Tuning a minibinder against a cullin neddylation domain

The target is a cullin neddylation domain-containing protein from rosids: MRRIKIPLPPVDERKKASEDVDKDRRYETDAAIVRIIKGRRVLGYQQLVSECVQKLSLIFKPDIKEIKKRIKDLITREYLERDKENPTMFRYLA

The starting minibinder has 65 residues: DEELDEEELLRIFIRYVREFNKKYLKRGISAEEYNREMEEAIRRFAKRYGLRDEFVDLFFDDDDD

Predicted structure:
Amino acid sequence: MRRIKIPLPPVDERKKASEDVDKDRRYETDAAIVRIIKGRRVLGYQQLVSECVQKLSLIFKPDIKEIKKRIKDLITREYLERDKENPTMFRYLA
Amino acid sequence: DEELDEEELLRIFIRYVREFNKKYLKRGISAEEYNREMEEAIRRFAKRYGLRDEFVDLFFDDDDD
């Protein structure tokens, strides 16, 4: 009855086309996140995720779990940082 | 239809966020206030559509509350 759960990618990734699609989606997601934070300079997590969903929906069906993973990865790669007093807030670094 | 599929729910959510942004960005609120108000809006959306805490958690990092 429910259709709310966002599924994880299936293990059927042997197909080259599927692998290329995942790569494109990660690139577009990273680009969207960076573009948003770069333009806003400082924004909250909810705003970043929501705007990323809006931007990506024009290209493909957004995966919020993937967006969350990409945000964490971009923090590790120092494109943005969390505010120490309010970890739900981000600042653009690069 | 008595339930929404995932794609339609996402479209409704995107529209919901867009309308929220029209109202709140126009008011010139701080980024912190925006984040707090958006959190409340997401919680209301989840309650209205019978979404589980798992959906709400997607919009929060696991460090807070």

The target site includes helical residues such as Y45, S50, V53, I64 and K68, with K61 in a loop and R82 and M89 in strands. Nothing here is measured: structures and outcomes alike come from computational prediction.

Each mutant is compared with the template, the best design so far. The first template is the starting design, which has no reliable placement on the target. Residues belong to the binder unless marked as the target's.

Problem: Is binding preserved in the V17S/D64V mutant?

Solution: The prediction is essentially unchanged. With these substitutions in helix 1 and the tail loop, the binder still lacks a dependable pose, so the template stays.

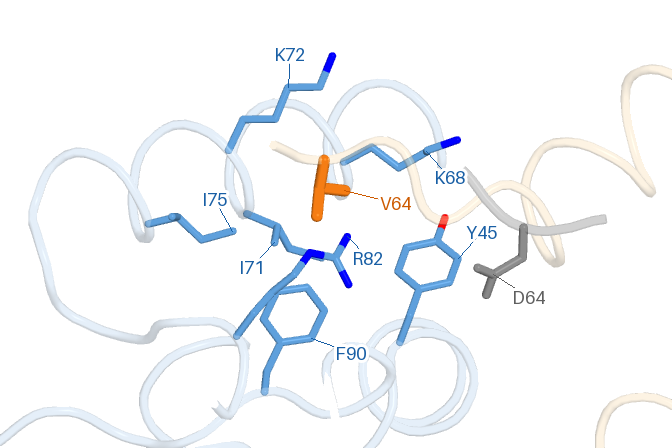
D64V overlaid near target Y45, K68 and R82, with the old side chain gray, the new orange and target residues blue. Each close-up shows one of several predicted models, with close polar atoms joined by dashes; the discussion ignores those that don't recur across predictions.

Problem: Should we expect L10F/F60L/D61E to keep, gain or lose binding?

Solution: It is likely to gain, and becomes the template. A defined pose emerges: F10 in helix 1 lies against target K61 and P62, L60 in helix 3 meets target Q46, and E61 makes backbone hydrogen bonds with target Y45 and K68. No single substitution can be credited.

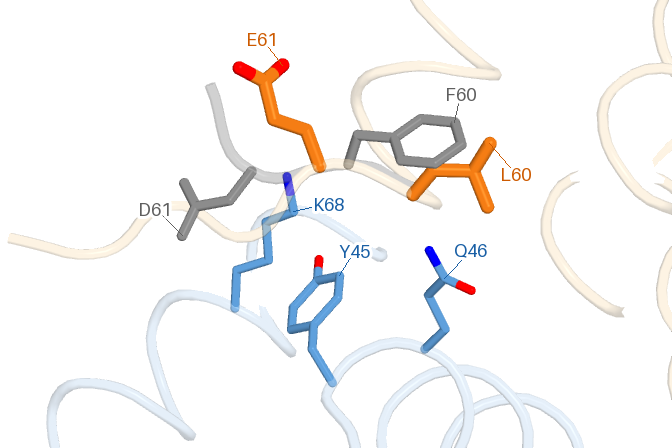
D61E and F60L overlaid near target Y45, Q46 and K68.

Problem: Should we worry that A31H/L58D might wreck binding?

Solution: No, predicted binding improves, and both are kept. In helix 2, H31 retains alanine's contact with target M89, reaches target G44 and hydrogen-bonds to target T88. D58 preserves leucine's contacts with target I64, K65 and K68, adding a backbone hydrogen bond with target Y45. An acid plausibly suits those lysines.

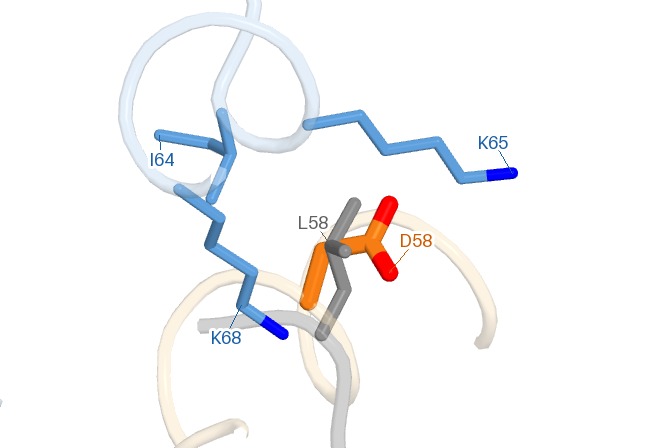
L58D beside target I64, K65 and K68.

Problem: Would F13L/H31Q tighten or loosen the grip?

Solution: Neither, in the prediction, so the template stands. Position 13 gives up only a faint touch on target V53. Q31 still packs against target G44 and M89, hydrogen-bonding to the former's backbone instead of target T88.

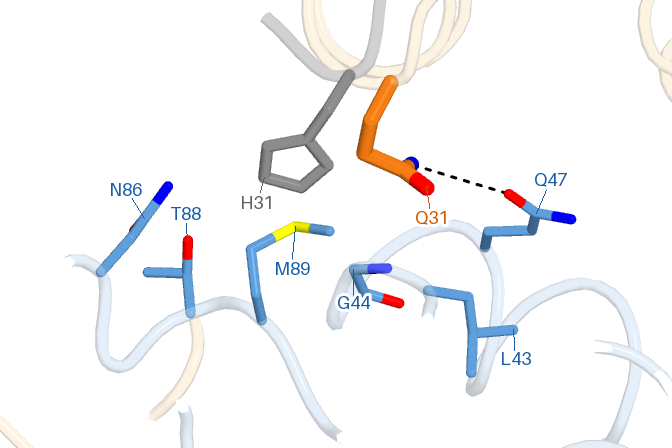
H31Q beside target G44, T88 and M89.

Problem: Does binding survive F59S/L60Q?

Solution: No, it is predicted to fall sharply, and the mutant is dropped. In the template, F59 rests on target V49 and S50, and L60 has a backbone hydrogen bond with target Q46. The mutant cannot be placed reliably, perhaps because helix 3 loses hydrophobic bulk.

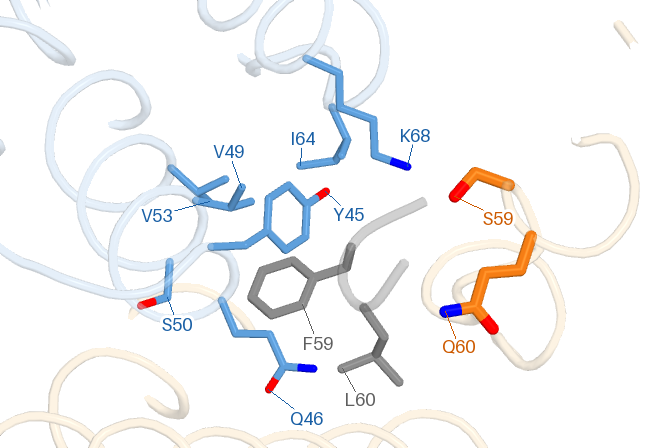
F59S and L60Q on the template's pose, near target Q46, V49 and S50.

Problem: Is L25D/D64S expected to keep, gain or lose binding?

Solution: It is likely to lose, so the template stays. Where leucine grazes target R40, D25 forms a salt bridge. Yet S64, like the aspartate it replaces, makes only glancing contact, and D63 loses its salt bridge with target K72. A new charge pair guarantees no overall gain.

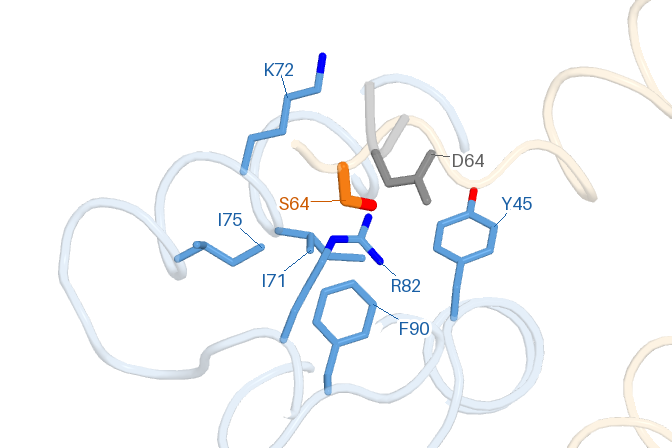
D64S overlaid near target Y45, K72 and R82.

Problem: Is F10M/D64N cause for concern?

Solution: Yes, binding is predicted to worsen, and neither is kept. M10 holds target K61 and P62 but loses the ring's contact with target S57. N64 turns a slight touch on target R82 into a hydrogen bond, which may not repay the lost aromatic packing.

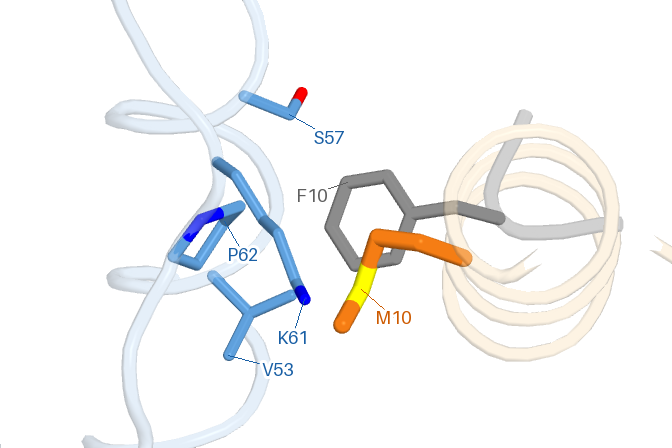
F10M beside target S57, K61 and P62.

Problem: Would D57E/D62T strengthen or weaken the hold?

Solution: It is predicted to weaken it greatly, so the template remains. Either acid at 57 only brushes target K68. T62 loses aspartate's packing against target Y45 and its salt bridge with target R82, making it the likelier cause.

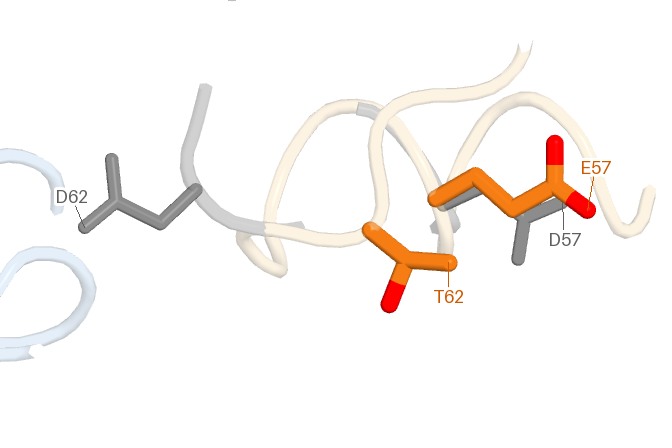
D62T and D57E overlaid, with no target residue close enough to draw.

Problem: Is binding preserved with N21D/D64S?

Solution: It is preserved and improved in the prediction, giving a new template. D21 keeps asparagine's hydrogen bonds with target S50 and Q54. Position 64 goes from grazing target R82 to resting on target I71, while D65 gains a salt bridge with that arginine. D64S also appears in a losing mutant, so its partner seems to matter.

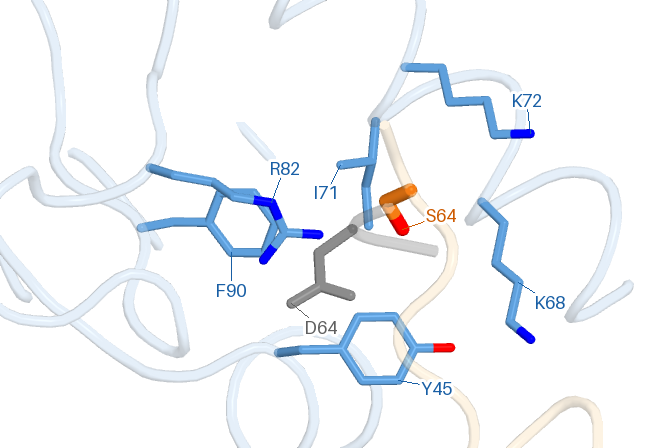
D64S overlaid near target I71, K72 and R82.

Problem: Will E6Q/E7A keep, gain or lose binding?

Solution: A large loss is predicted, and the mutant is discarded. No trustworthy pose remains, although the template's E6 only skims target K61 and E7 has no lasting contact. The contacts do not explain this result.

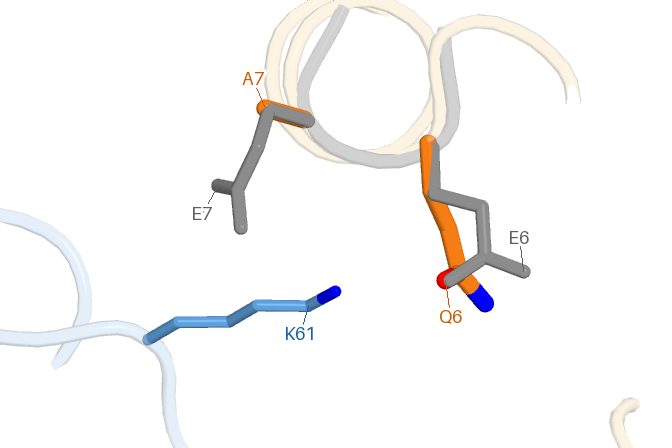
E6Q and E7A on the template's pose, near target K61.

Problem: Should we fear for binding with E54L/F55L?

Solution: Yes, predicted binding is far worse, and the template stays. Leucine cannot reproduce E54's salt bridge with target K65, and replaces the F55 ring that lies against target I64. Either change in helix 3 could explain why the pose becomes uncertain.

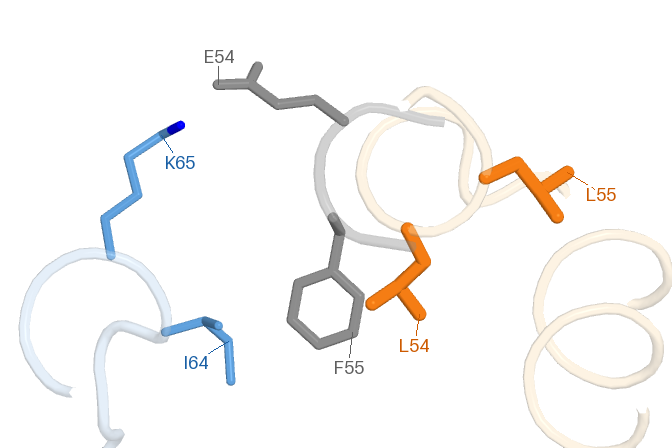
E54L and F55L on the template's pose, near target I64 and K65.

Problem: Would V17L/D62P tighten or loosen the grip?

Solution: Neither is expected, so the template is unchanged. L17 adds target V53 to valine's contact with target Q54. P62 stays against target Y45 but gives up the salt bridge with target R82. Gains and losses may cancel.

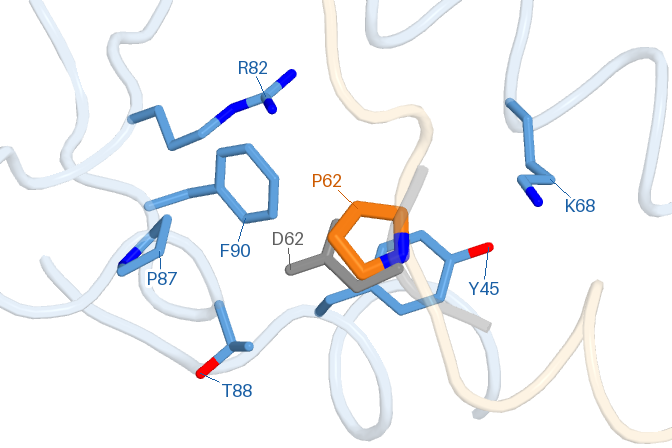
D62P beside target Y45 and R82.

Problem: Does E7L/I14V preserve binding?

Solution: No, predicted binding drops steeply, and the mutant is set aside. The pose shifts: position 7, previously without a steady partner, settles on target S57, while position 14 moves from target V53 and S57 to target S50 and Q54. R18 pairs with target E51 but nears the like-charged target R40, and R52 approaches target K61. The new leucine may pull helix 1 out of register.

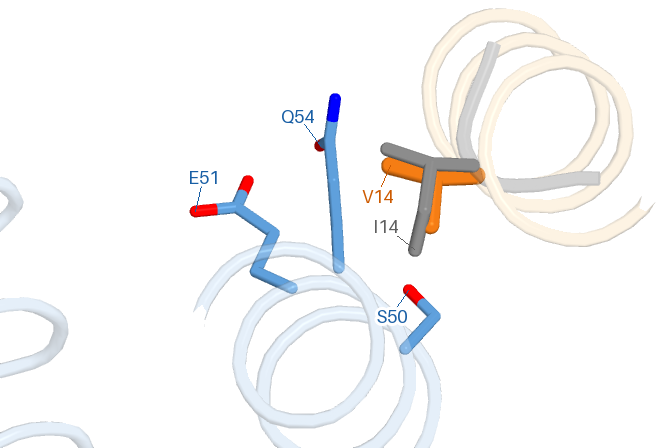
I14V overlaid near target S50, E51 and Q54.

Problem: Should we expect E61N/D62P to keep, gain or lose binding?

Solution: A gain is predicted, and both enter the template. N61 keeps the backbone hydrogen bond with target K68 but loses that with target Y45. P62 lies against target Y45 and R82, while D63 takes over the salt bridge to the arginine and D58 gains one with target K68. Proline may steady the tail, though it brings no net gain alongside V17L.

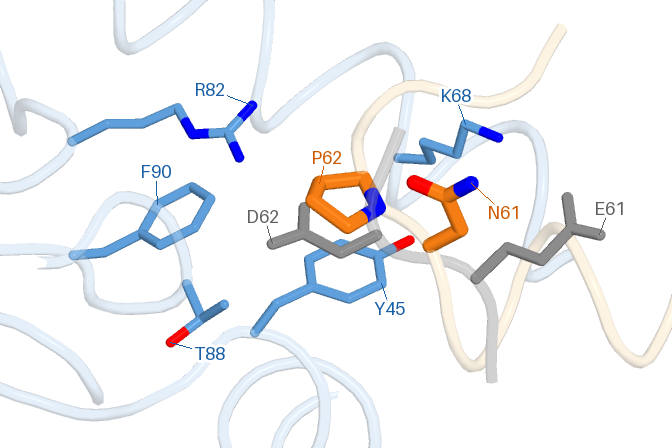
D62P and E61N beside target Y45, K68 and R82.

Problem: Need we worry about V17I/E32D?

Solution: No, predicted binding is about the same, and the template stays. I17 retains target Q54 and adds target V53, without evident benefit. Either acid at 32 scarcely reaches target N86.

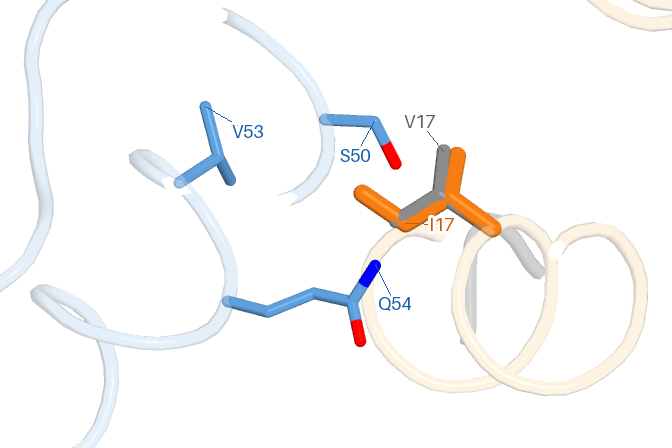
V17I beside target S50, V53 and Q54.

Problem: Would P62S/S64E firm up or slacken the hold?

Solution: It slackens it greatly in the prediction, so neither is kept. S62 still meets target Y45 but loses proline's contact with target R82. The template's S64 now hydrogen-bonds to target K68, whereas E64 finds no stable partner. The tail's shape may matter more than extra negative charge.

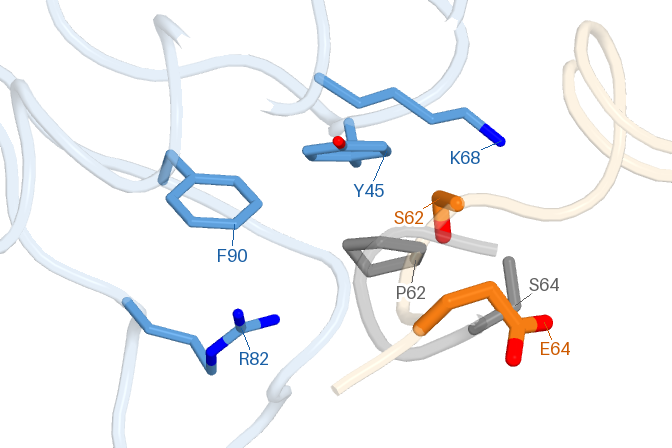
P62S and S64E beside target Y45, K68 and R82.

Problem: Is binding maintained in the E6F/I14F mutant?

Solution: No, it is predicted to be much reduced, and the template stands. F6 touches target K61 but cannot form the salt bridge E6 makes in this template. F14 keeps target V53 while trading target S57 for target S50 and I64, and D21 loses its hydrogen bonds. The bulkier ring may displace helix 1.

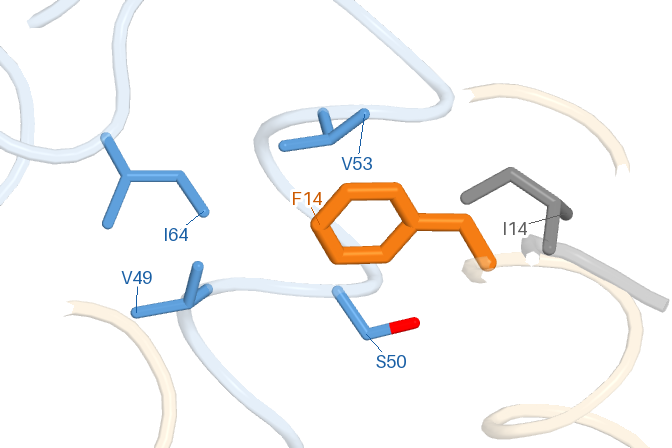
I14F overlaid near target S50, V53 and I64.

Problem: Is F59L/N61D likely to keep, gain or lose binding?

Solution: A heavy loss is expected, and the mutant is dropped. F59 spans target V49, S50 and I64, whereas leucine reaches only the last. D61 preserves the backbone hydrogen bond with target K68, so suspicion falls on the missing ring, consistent with the mutant carrying F59S.

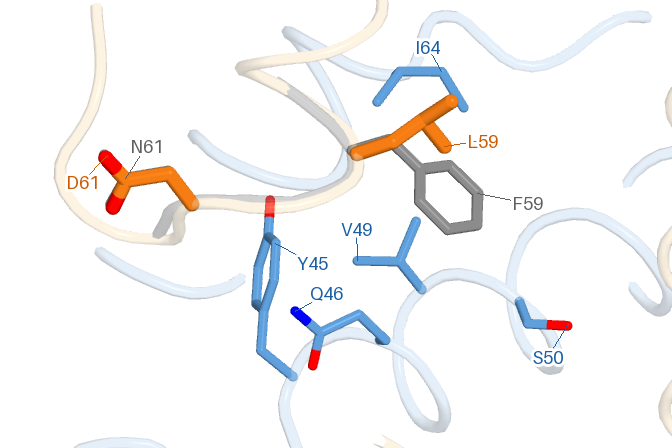
F59L and N61D near target V49, S50 and I64.

Problem: Should we worry that I14V/V17L might spoil binding?

Solution: No, it is predicted to enhance it, and both are kept. V14 retains target S57 but releases target V53, which F10 and L17 now cover. L17 also reaches target S50 while keeping valine's contact with target Q54. Neither substitution yields a gain in its earlier pairing, suggesting that the smaller and larger side chains complement each other.

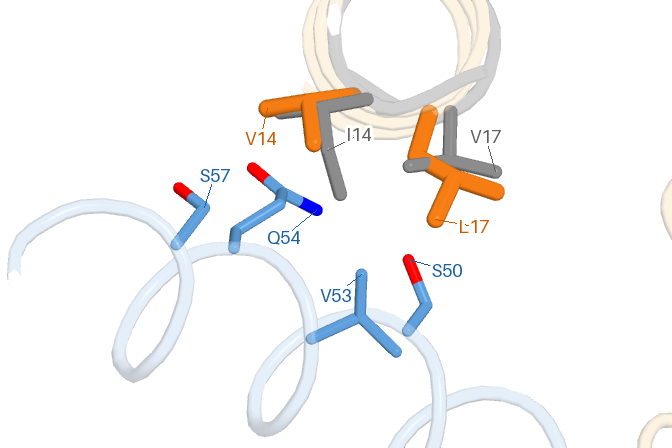
V17L and I14V beside target S50, V53, Q54 and S57.

This last mutant is the best design, predicted to bind far better than the start. It carries L10F, I14V, V17L, N21D, A31H, L58D, F60L, D61N, D62P and D64S: DEELDEEELFRIFVRYLREFDKKYLKRGISHEEYNREMEEAIRRFAKRYGLRDEFVDDFLNPDSD

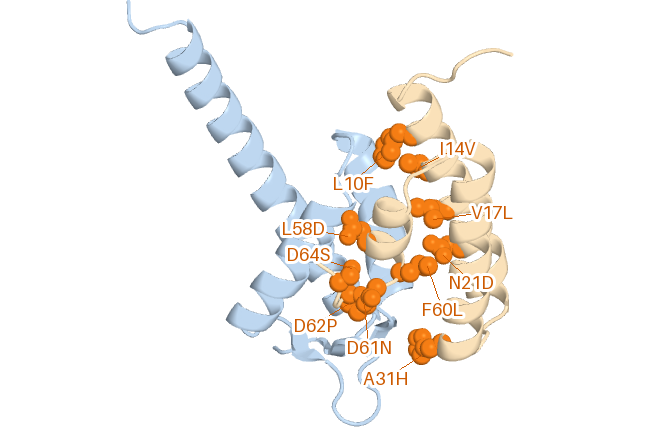
The final complex, with the target pale blue, the binder pale orange and side chains that differ from the start as orange spheres.

For this target, the predictions favor hydrophobic packing bordered by acids. In helix 1, that means aromatic F10 and the aliphatic pair V14 and L17 along the target surface from S50 to P62, with D21 hydrogen-bonding to target S50 and Q54. In helix 2, histidine or glutamine at 31 suits target M89. In helix 3, the rings of F55 and F59 cover the patch around target V49 and I64, and L60 meets target Q46.

Around this core, the favored acids are E6 for target K61, E54 for target K65, D58 for target K65 and K68, and D63 for target R82. The tail fares best with proline at 62 against target Y45 and a small hydrogen-bonding serine at 64.

Because the substitutions come in groups, individual preferences remain inferences. Still, the predictions argue against removing the rings at 10, 55 or 59, neutralizing the acids at 6, 7 or 54, enlarging 14 to phenylalanine, or placing serine or threonine at 62.